Designing a minibinder against a DUF4440 domain-containing protein

The target is a DUF4440 domain-containing protein from Gammaproteobacteria.

Target sequence: MKISSNLSLMRKEWCNAFYTLNIEQLDYLEADWFFSTNGIKFMYKKNQLHKLSVLRGQDASAFSQHKRTESNVEVRELGNLAAVSGVAFIVTPQGSKQINFVESWIKINDSWKLQFQSFEGEG

Starting binder sequence: MRPFTPLERAFFRASRRIADYAQNGGSPEELDDIASDIREAFPDNKFYYTAFLLYLYGIRKYRQ

Predicted starting complex, target first:
Amino acid sequence: MKISSNLSLMRKEWCNAFYTLNIEQLDYLEADWFFSTNGIKFMYKKNQLHKLSVLRGQDASAFSQHKRTESNVEVRELGNLAAVSGVAFIVTPQGSKQINFVESWIKINDSWKLQFQSFEGEG
Amino acid sequence: MRPFTPLERAFFRASRRIADYAQNGGSPEELDDIASDIREAFPDNKFYYTAFLLYLYGIRKYRQ
Repeated sequence: MKISSNLSLMRKEWCNAFYTLNIEQLDYLEADWFFSTNGIKFMYKKNQLHKLSVLRGQDASAFSQHKRTESNVEVRELGNLAAVSGVAFIVTPQGSKQINFVESWIKINDSWKLQFQSFEGEG
Repeated sequence: MRPFTPLERAFFRASRRIADYAQNGGSPEELDDIASDIREAFPDNKFYYTAFLLYLYGIRKYRQ
């Protein structure tokens, strides 16, 4: 019996993996073609995981004091595709930041994978 | 759950096509067709329009 994954749970797992520099979990949760962008820079999966792997080697707790909360989150699902949008608030020891985001997920073999993130905010 | 708007339906249609292209490859004409669909779908939602064009551009570079 195959257990279907829940998009809300997978979104939380991705965020947890990112802020704990869990490279292996990020690799699992991201589609092979995953990338993120703020409209100026593009960060593809391979480059993201490499950069985070280097960071983990330097300071595995680099993001441990970052807190992310979300508001106005809207989730729309159609078959094996989902779109998520909302506002993220990221609080660090140095201050806080508000970001508008859109992300796209695709279910592959009954498992949700993040395929795209776009941010709008301070740029 | 509220009904999908035409914009949301176009977003999902384009997202499926982009994912298929990313996974399997395709021709430059396919990307042009997808871009045309995006242009038609997002005339008044600047944030989704920009995000989706960036998605298409990023996938074009991924397959190069």

All structures here are computed models, so every effect on binding is a prediction and none is a measurement.

Trial 1 changes binder tyrosine 55 to phenylalanine, in helix 3. Predicted affinity increases greatly. The tyrosine lies against target Phe35, Gln115 and Phe116 and hydrogen bonds to Gln115. Phenylalanine gives up that bond, keeps the same neighbors and also reaches target Ser104. This largely aromatic patch may suit a plain ring better than one with a hydroxyl to bury. The replacement is carried forward.

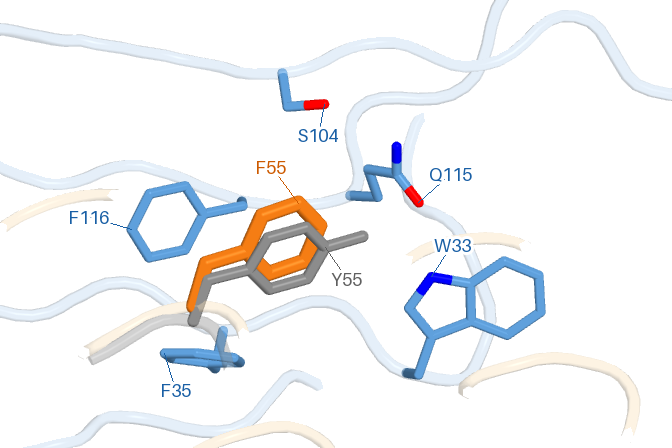
Binder tyrosine 55 (gray) to phenylalanine (orange), with target Trp33, Phe35, Ser104, Gln115 and Phe116 in blue. In every panel, a dashed line is a polar contact in that particular model; only those that persist from model to model count as bonds in the text.

Trial 2 changes asparagine 24 to lysine in helix 1 and glycine 58 to serine in helix 3. The design ranks far higher. Position 24 makes no lasting contact in either form. Binder Gly58 has a backbone hydrogen bond to target Tyr44, whereas Ser58 nestles against both Phe35 and Tyr44. That added packing is a plausible cause, though the trial does not separate the replacements. Both are kept.

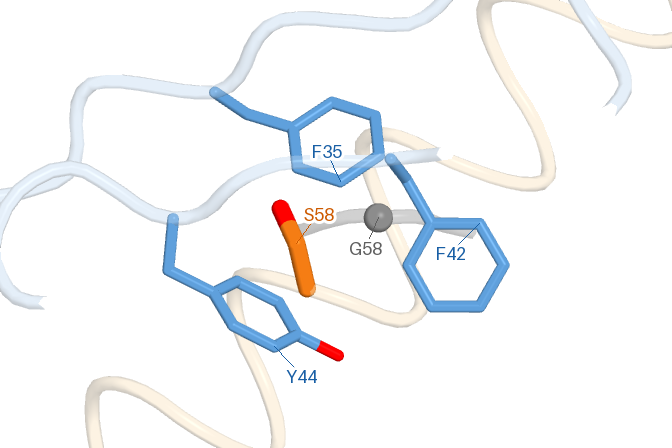
Binder glycine 58 to serine, with target Phe35, Phe42 and Tyr44.

Trial 3 changes leucine 54 to glycine in helix 3, and the predicted effect is negative. Leucine covers target Phe35, Thr37 and Gly39, while glycine only grazes Phe35 and Phe42. Removing the side chain probably costs hydrophobic packing and may also loosen the helix. Leucine stays.

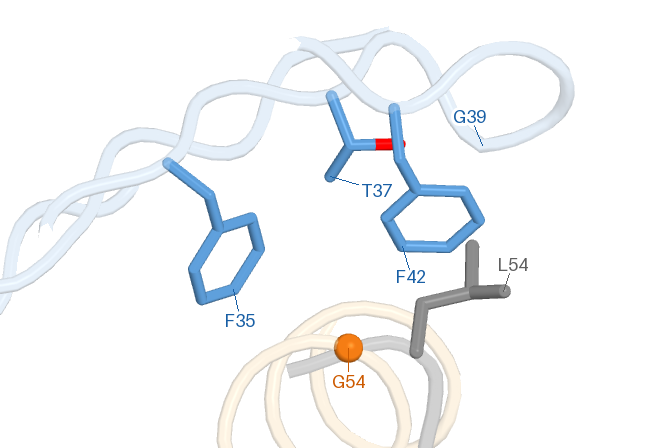
Binder leucine 54 to glycine, with target Phe35, Thr37, Gly39 and Phe42.

Trial 4 changes serine 58 to isoleucine. Predicted affinity is much lower than for the best design so far. Isoleucine still meets target Tyr44 but exchanges Phe35 for Phe42. That exchange hardly explains so large a loss, although a bulky, branched side chain may fit poorly where the helix runs close to the target. Serine is retained.

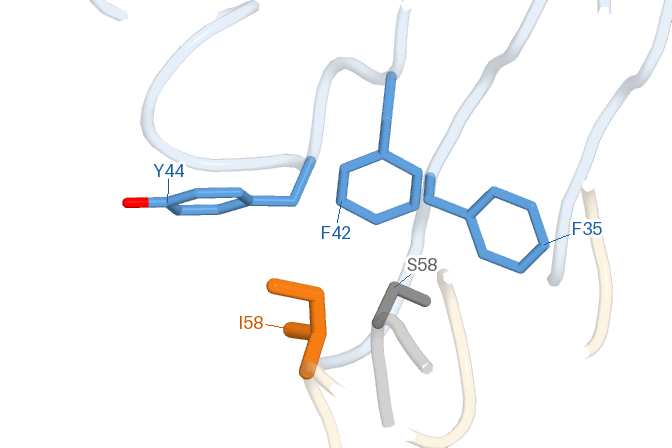
Binder serine 58 to isoleucine, with target Phe35, Phe42 and Tyr44.

Trial 5 changes serine 15 to tyrosine in helix 1, which is predicted to be very damaging. Serine hydrogen bonds to target Ser104. With tyrosine, the binder cannot be placed reliably on the target, so there are no new contacts to interpret. The ring may simply be too large for the space. The replacement is dropped.

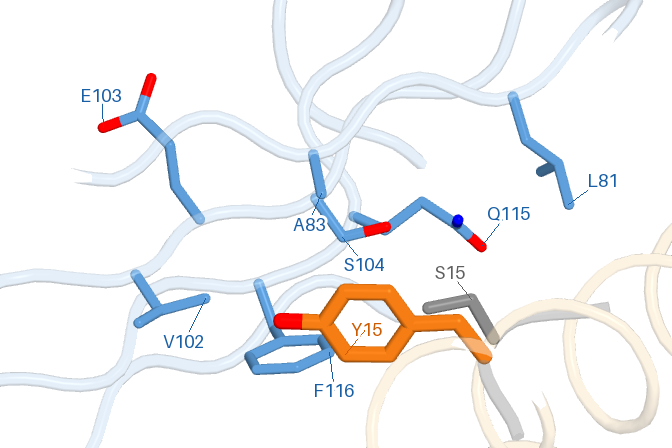
Binder serine 15 to tyrosine, with target residues including Leu81, Ala83, Ser104 and Phe116.

Trial 6 combines leucine 7 to alanine, phenylalanine 12 to leucine and arginine 16 to lysine, all in helix 1, with serine 58 to isoleucine. Predicted affinity decreases sharply. Position 7 has no stable contact either way. Binder Leu12 no longer reaches target Arg76 and Glu77 as the ring does, and binder Lys16 lacks arginine's hydrogen bond to target Asn80. The isoleucine only brushes target Trp33. Since it is very damaging alone in trial 4, the others cannot be judged here. None is kept.

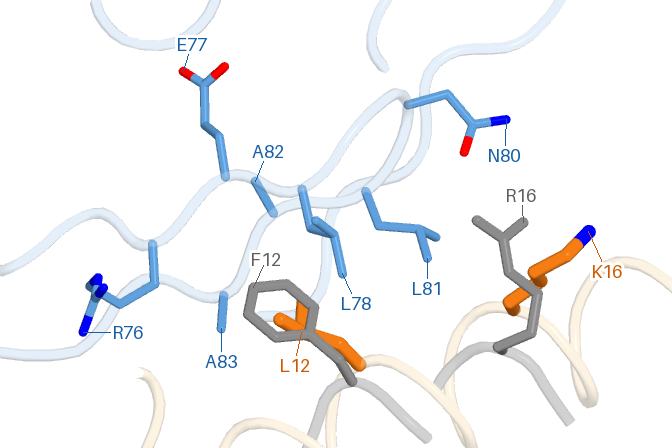
Binder phenylalanine 12 to leucine and arginine 16 to lysine, with target residues including Arg76, Glu77, Asn80 and Leu81.

Trial 7 changes phenylalanine 55 to valine and isoleucine 59 to valine, both in helix 3. The result ranks far lower. Binder Phe55 sits among target Trp33, Phe35, Gln115 and Phe116, and binder Ile59 touches the same tryptophan. Neither valine holds a contact, which suggests that they are too short for this aromatic patch. Both are discarded.

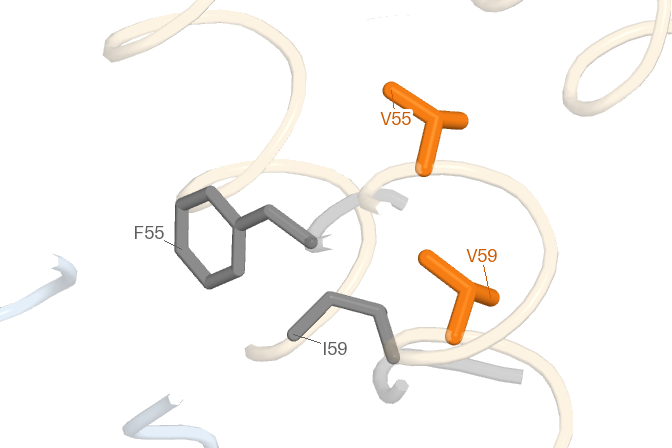
Binder phenylalanine 55 to valine and isoleucine 59 to valine, with the old binder laid onto the new pose and no target residue near enough to draw.

Trial 8 combines serine 15 to threonine with three replacements in helix 3: phenylalanine 47 to tyrosine, alanine 51 to leucine and tyrosine 57 to lysine. The set is predicted to be advantageous. Threonine trades the hydrogen bond to target Ser104 for contact with Leu81. Binder Tyr47 stays on target Val102 and hydrogen bonds to Ser118, but leaves Phe119 and Glu120. Where alanine meets only target Phe116, leucine also reaches Phe35 and Ser118. Binder Lys57 rests on target Phe42, while the tyrosine it replaces has no regular partner. Fuller hydrophobic packing may explain the gain, but no single replacement can take the credit. All four enter the best design so far.

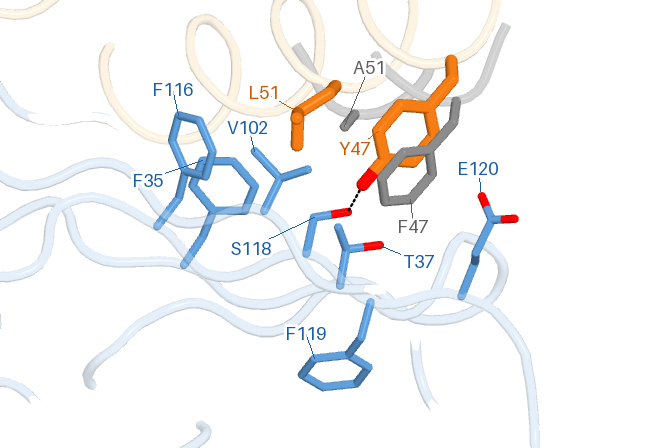
Binder phenylalanine 47 to tyrosine and alanine 51 to leucine, with target residues including Phe35, Val102, Phe116 and Ser118.

Trial 9 changes phenylalanine 11 to methionine in helix 1 and leucine 54 to aspartate. The predicted effect is strongly negative. The ring spans target Ala83, Val102 and Phe116, of which methionine keeps only Val102. Aspartate loses leucine's hold on target Phe35, Thr37 and Phe42, perhaps because a short, charged side chain is ill suited to a mostly nonpolar surface. Either loss could matter, and neither replacement is kept.

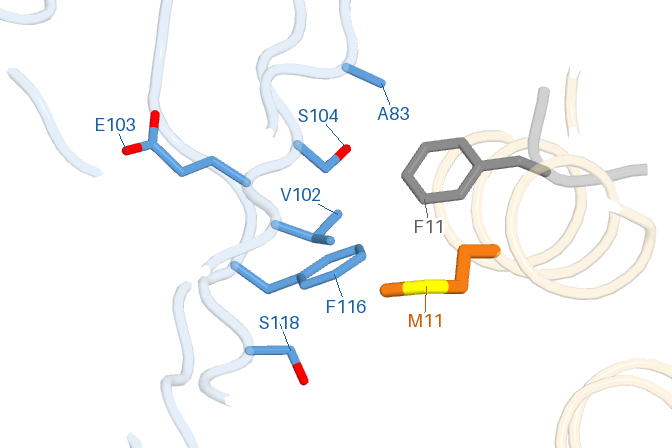
Binder phenylalanine 11 to methionine, with target residues including Ala83, Val102 and Phe116.

Trial 10 changes arginine 16 to lysine on its own, and this is predicted to be tolerated, with about the same rank. The hydrogen bond to target Asn80 disappears and contact with Leu81 becomes faint, so these interactions seem to contribute little. The best design so far keeps arginine.

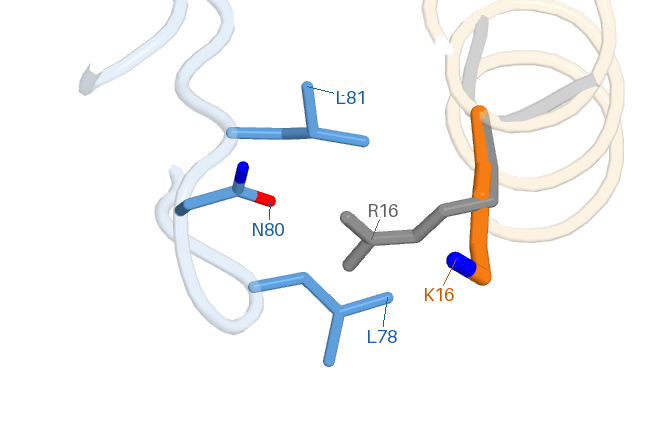
Binder arginine 16 to lysine, with target Leu78, Asn80 and Leu81.

Trial 11 changes arginine 16 to glutamate and alanine 22 to isoleucine in helix 1, with phenylalanine 52 to tyrosine and serine 58 to asparagine in helix 3. Predicted affinity is far lower. Glutamate remains on target Leu81 without bonding to Asn80, isoleucine loses alanine's contact with target Trp33, and tyrosine loses a marginal contact with target Phe116. Binder Ser58 by now hydrogen bonds to the backbone of target Trp33 and lies against Phe35 and Tyr44, whereas asparagine only leans on Trp33. The whole binder also shifts, which makes the cause hard to locate. The set is dropped.

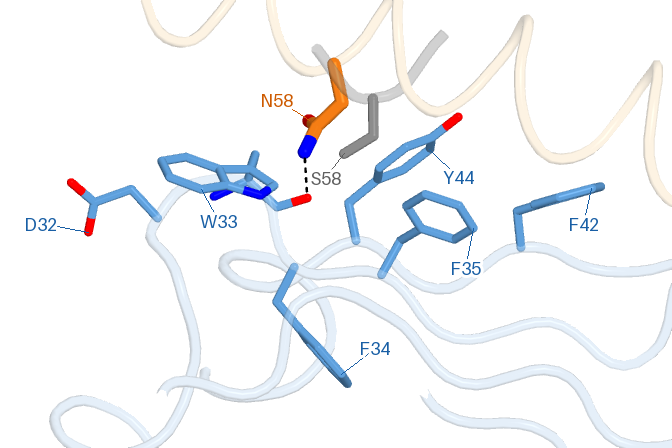
Binder serine 58 to asparagine, with target residues including Trp33, Phe35 and Tyr44.

Trial 12 changes arginine 2 to tyrosine in the opening loop, phenylalanine 11 to tyrosine and alanine 19 to methionine in helix 1, and serine 58 to glutamate. The design ranks much lower. Binder Tyr2 keeps the backbone hydrogen bond to target Arg76 but cannot form arginine's salt bridge with Glu74. Binder Tyr11 bonds to the backbone of target Glu103 and leaves Val102 and Phe116. Methionine settles against target Trp33 and Ile106, while glutamate loses serine's bond to the Trp33 backbone. The new contacts apparently fail to offset the losses, and nothing is carried forward.

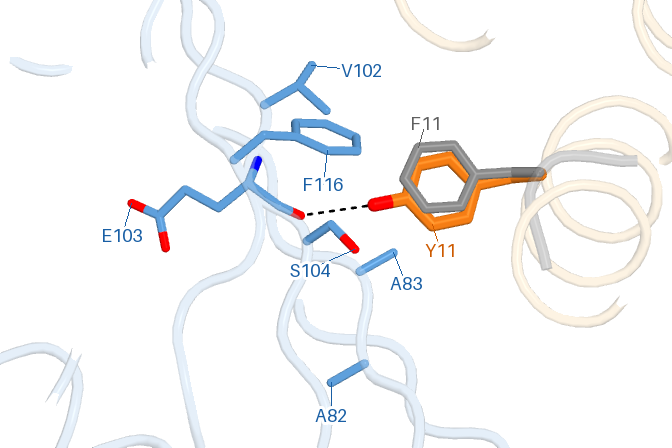
Binder phenylalanine 11 to tyrosine, with target residues including Ala83, Val102, Glu103 and Phe116.

Trial 13 changes tyrosine 47 to leucine, phenylalanine 52 to leucine, lysine 57 to tyrosine and serine 58 to alanine. Predicted affinity decreases greatly. Binder Leu47 has no bond to target Ser118 and only skims Val102, and binder Leu52 makes no lasting contact. Tyrosine meets target Phe42 as lysine does. Alanine still touches target Phe35 and Tyr44 but has no hydroxyl to offer the Trp33 backbone. The lost ring at 47 and the lost hydroxyl at 58 are both plausible causes. The best design so far is unchanged.

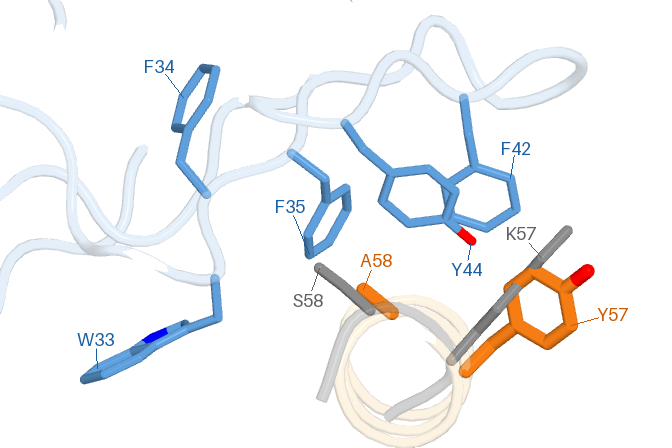
Binder serine 58 to alanine and lysine 57 to tyrosine, with target residues including Trp33, Phe35, Phe42 and Tyr44.

Trial 14 changes glutamate 8 to aspartate in helix 1, along with arginine 16 to lysine, phenylalanine 55 to alanine and isoleucine 59 to leucine. Together they have a negative predicted effect. Aspartate preserves the salt bridge with target Arg76, and lysine stays on target Leu81. Binder Ala55 retains only target Phe35, and binder Leu59 loses target Trp33. As in trial 7, thinner coverage of the aromatic patch is a likely reason. These replacements are not kept.

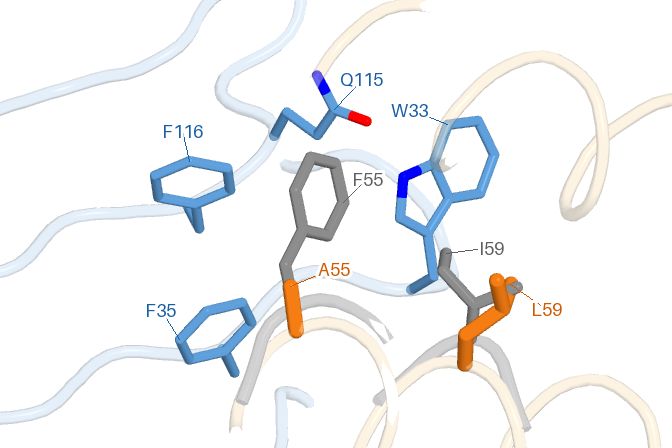
Binder phenylalanine 55 to alanine and isoleucine 59 to leucine, with target Trp33, Phe35, Gln115 and Phe116.

Trial 15 changes phenylalanine 4 to leucine in the opening loop and tyrosine 47 to phenylalanine. Predicted affinity is about the same. Leucine keeps target Leu78 but loses Arg76, and phenylalanine keeps target Val102 without the hydrogen bond to Ser118. That bond therefore looks dispensable as long as a ring remains. Neither replacement is adopted.

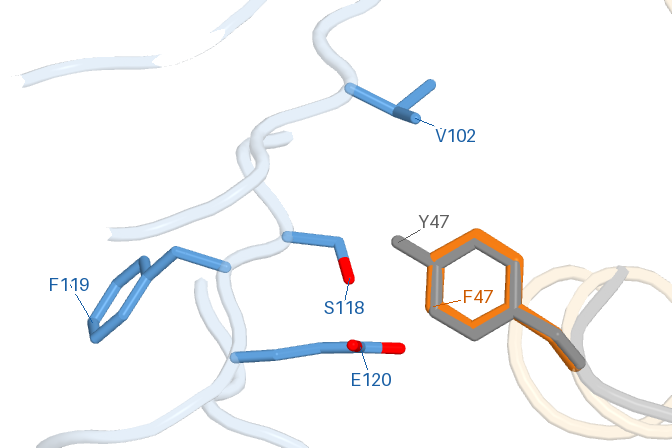
Binder tyrosine 47 to phenylalanine, with target Val102, Ser118, Phe119 and Glu120.

Trial 16 changes methionine 1 to arginine at the start of the chain and glutamine 23 to methionine in helix 1. The predicted effect is neutral. Position 1 loses a glancing contact with target Glu77. Binder Met23 keeps glutamine's contact with target Trp33 and adds Ile106 and Ile108, yet the pair brings no net gain, which the contacts do not explain. Both are left out.

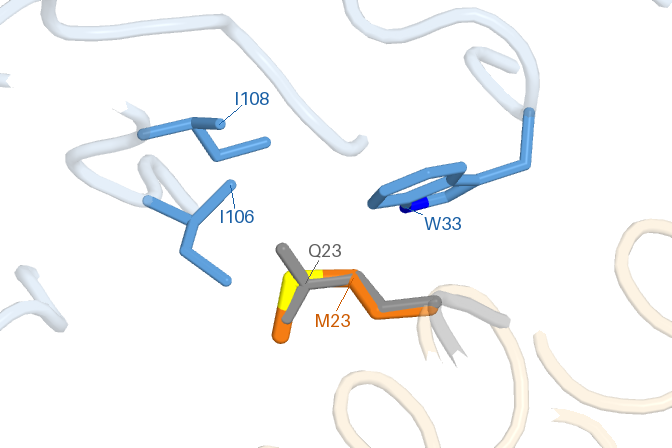
Binder glutamine 23 to methionine, with target Trp33, Ile106 and Ile108.

The best design overall comes from trial 8, and its predicted affinity is far higher than that of the starting binder. It carries Thr15, Lys24, Tyr47, Leu51, Phe55, Lys57 and Ser58, and its interface is modeled with confidence.

Final binder sequence: MRPFTPLERAFFRATRRIADYAQKGGSPEELDDIASDIREAFPDNKYYYTLFLLFLKSIRKYRQ

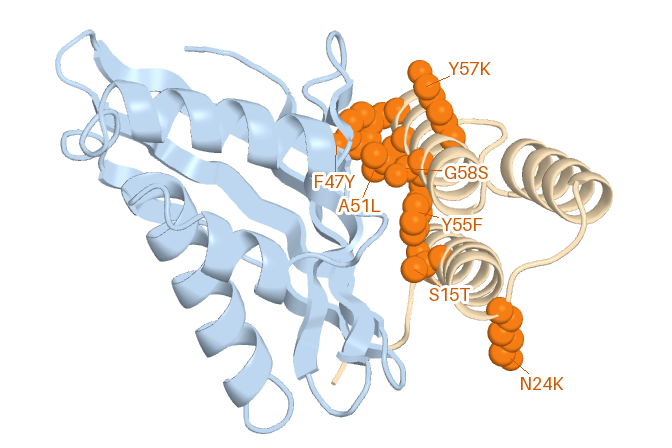
The final complex, with the target in pale blue, the binder in pale orange and the side chains that differ from the start as orange spheres.

The predictions favor a binder that covers the target's strands with well-fitted nonpolar side chains. In helix 3, the clearest preferences are phenylalanine over tyrosine at 55, against target Trp33, Phe35 and Phe116, and leucine over glycine at 54. Binder Leu51, Ile59 and an aromatic ring at 47 extend this surface, while Phe11 and Phe12 in helix 1 cover the region around target Ala83, though the evidence for these comes from combined replacements. Small hydroxyl-bearing residues appear to suit two positions: serine at 58, beside target Phe35 and Tyr44, and serine or threonine at 15. Binder positions 1, 4, 16 and 23 show some freedom. The predictions disfavor bulk at 15 or 58 and removal of the side chain at 54 and, less certainly, a charge at 54 or a small side chain in place of the ring at 55.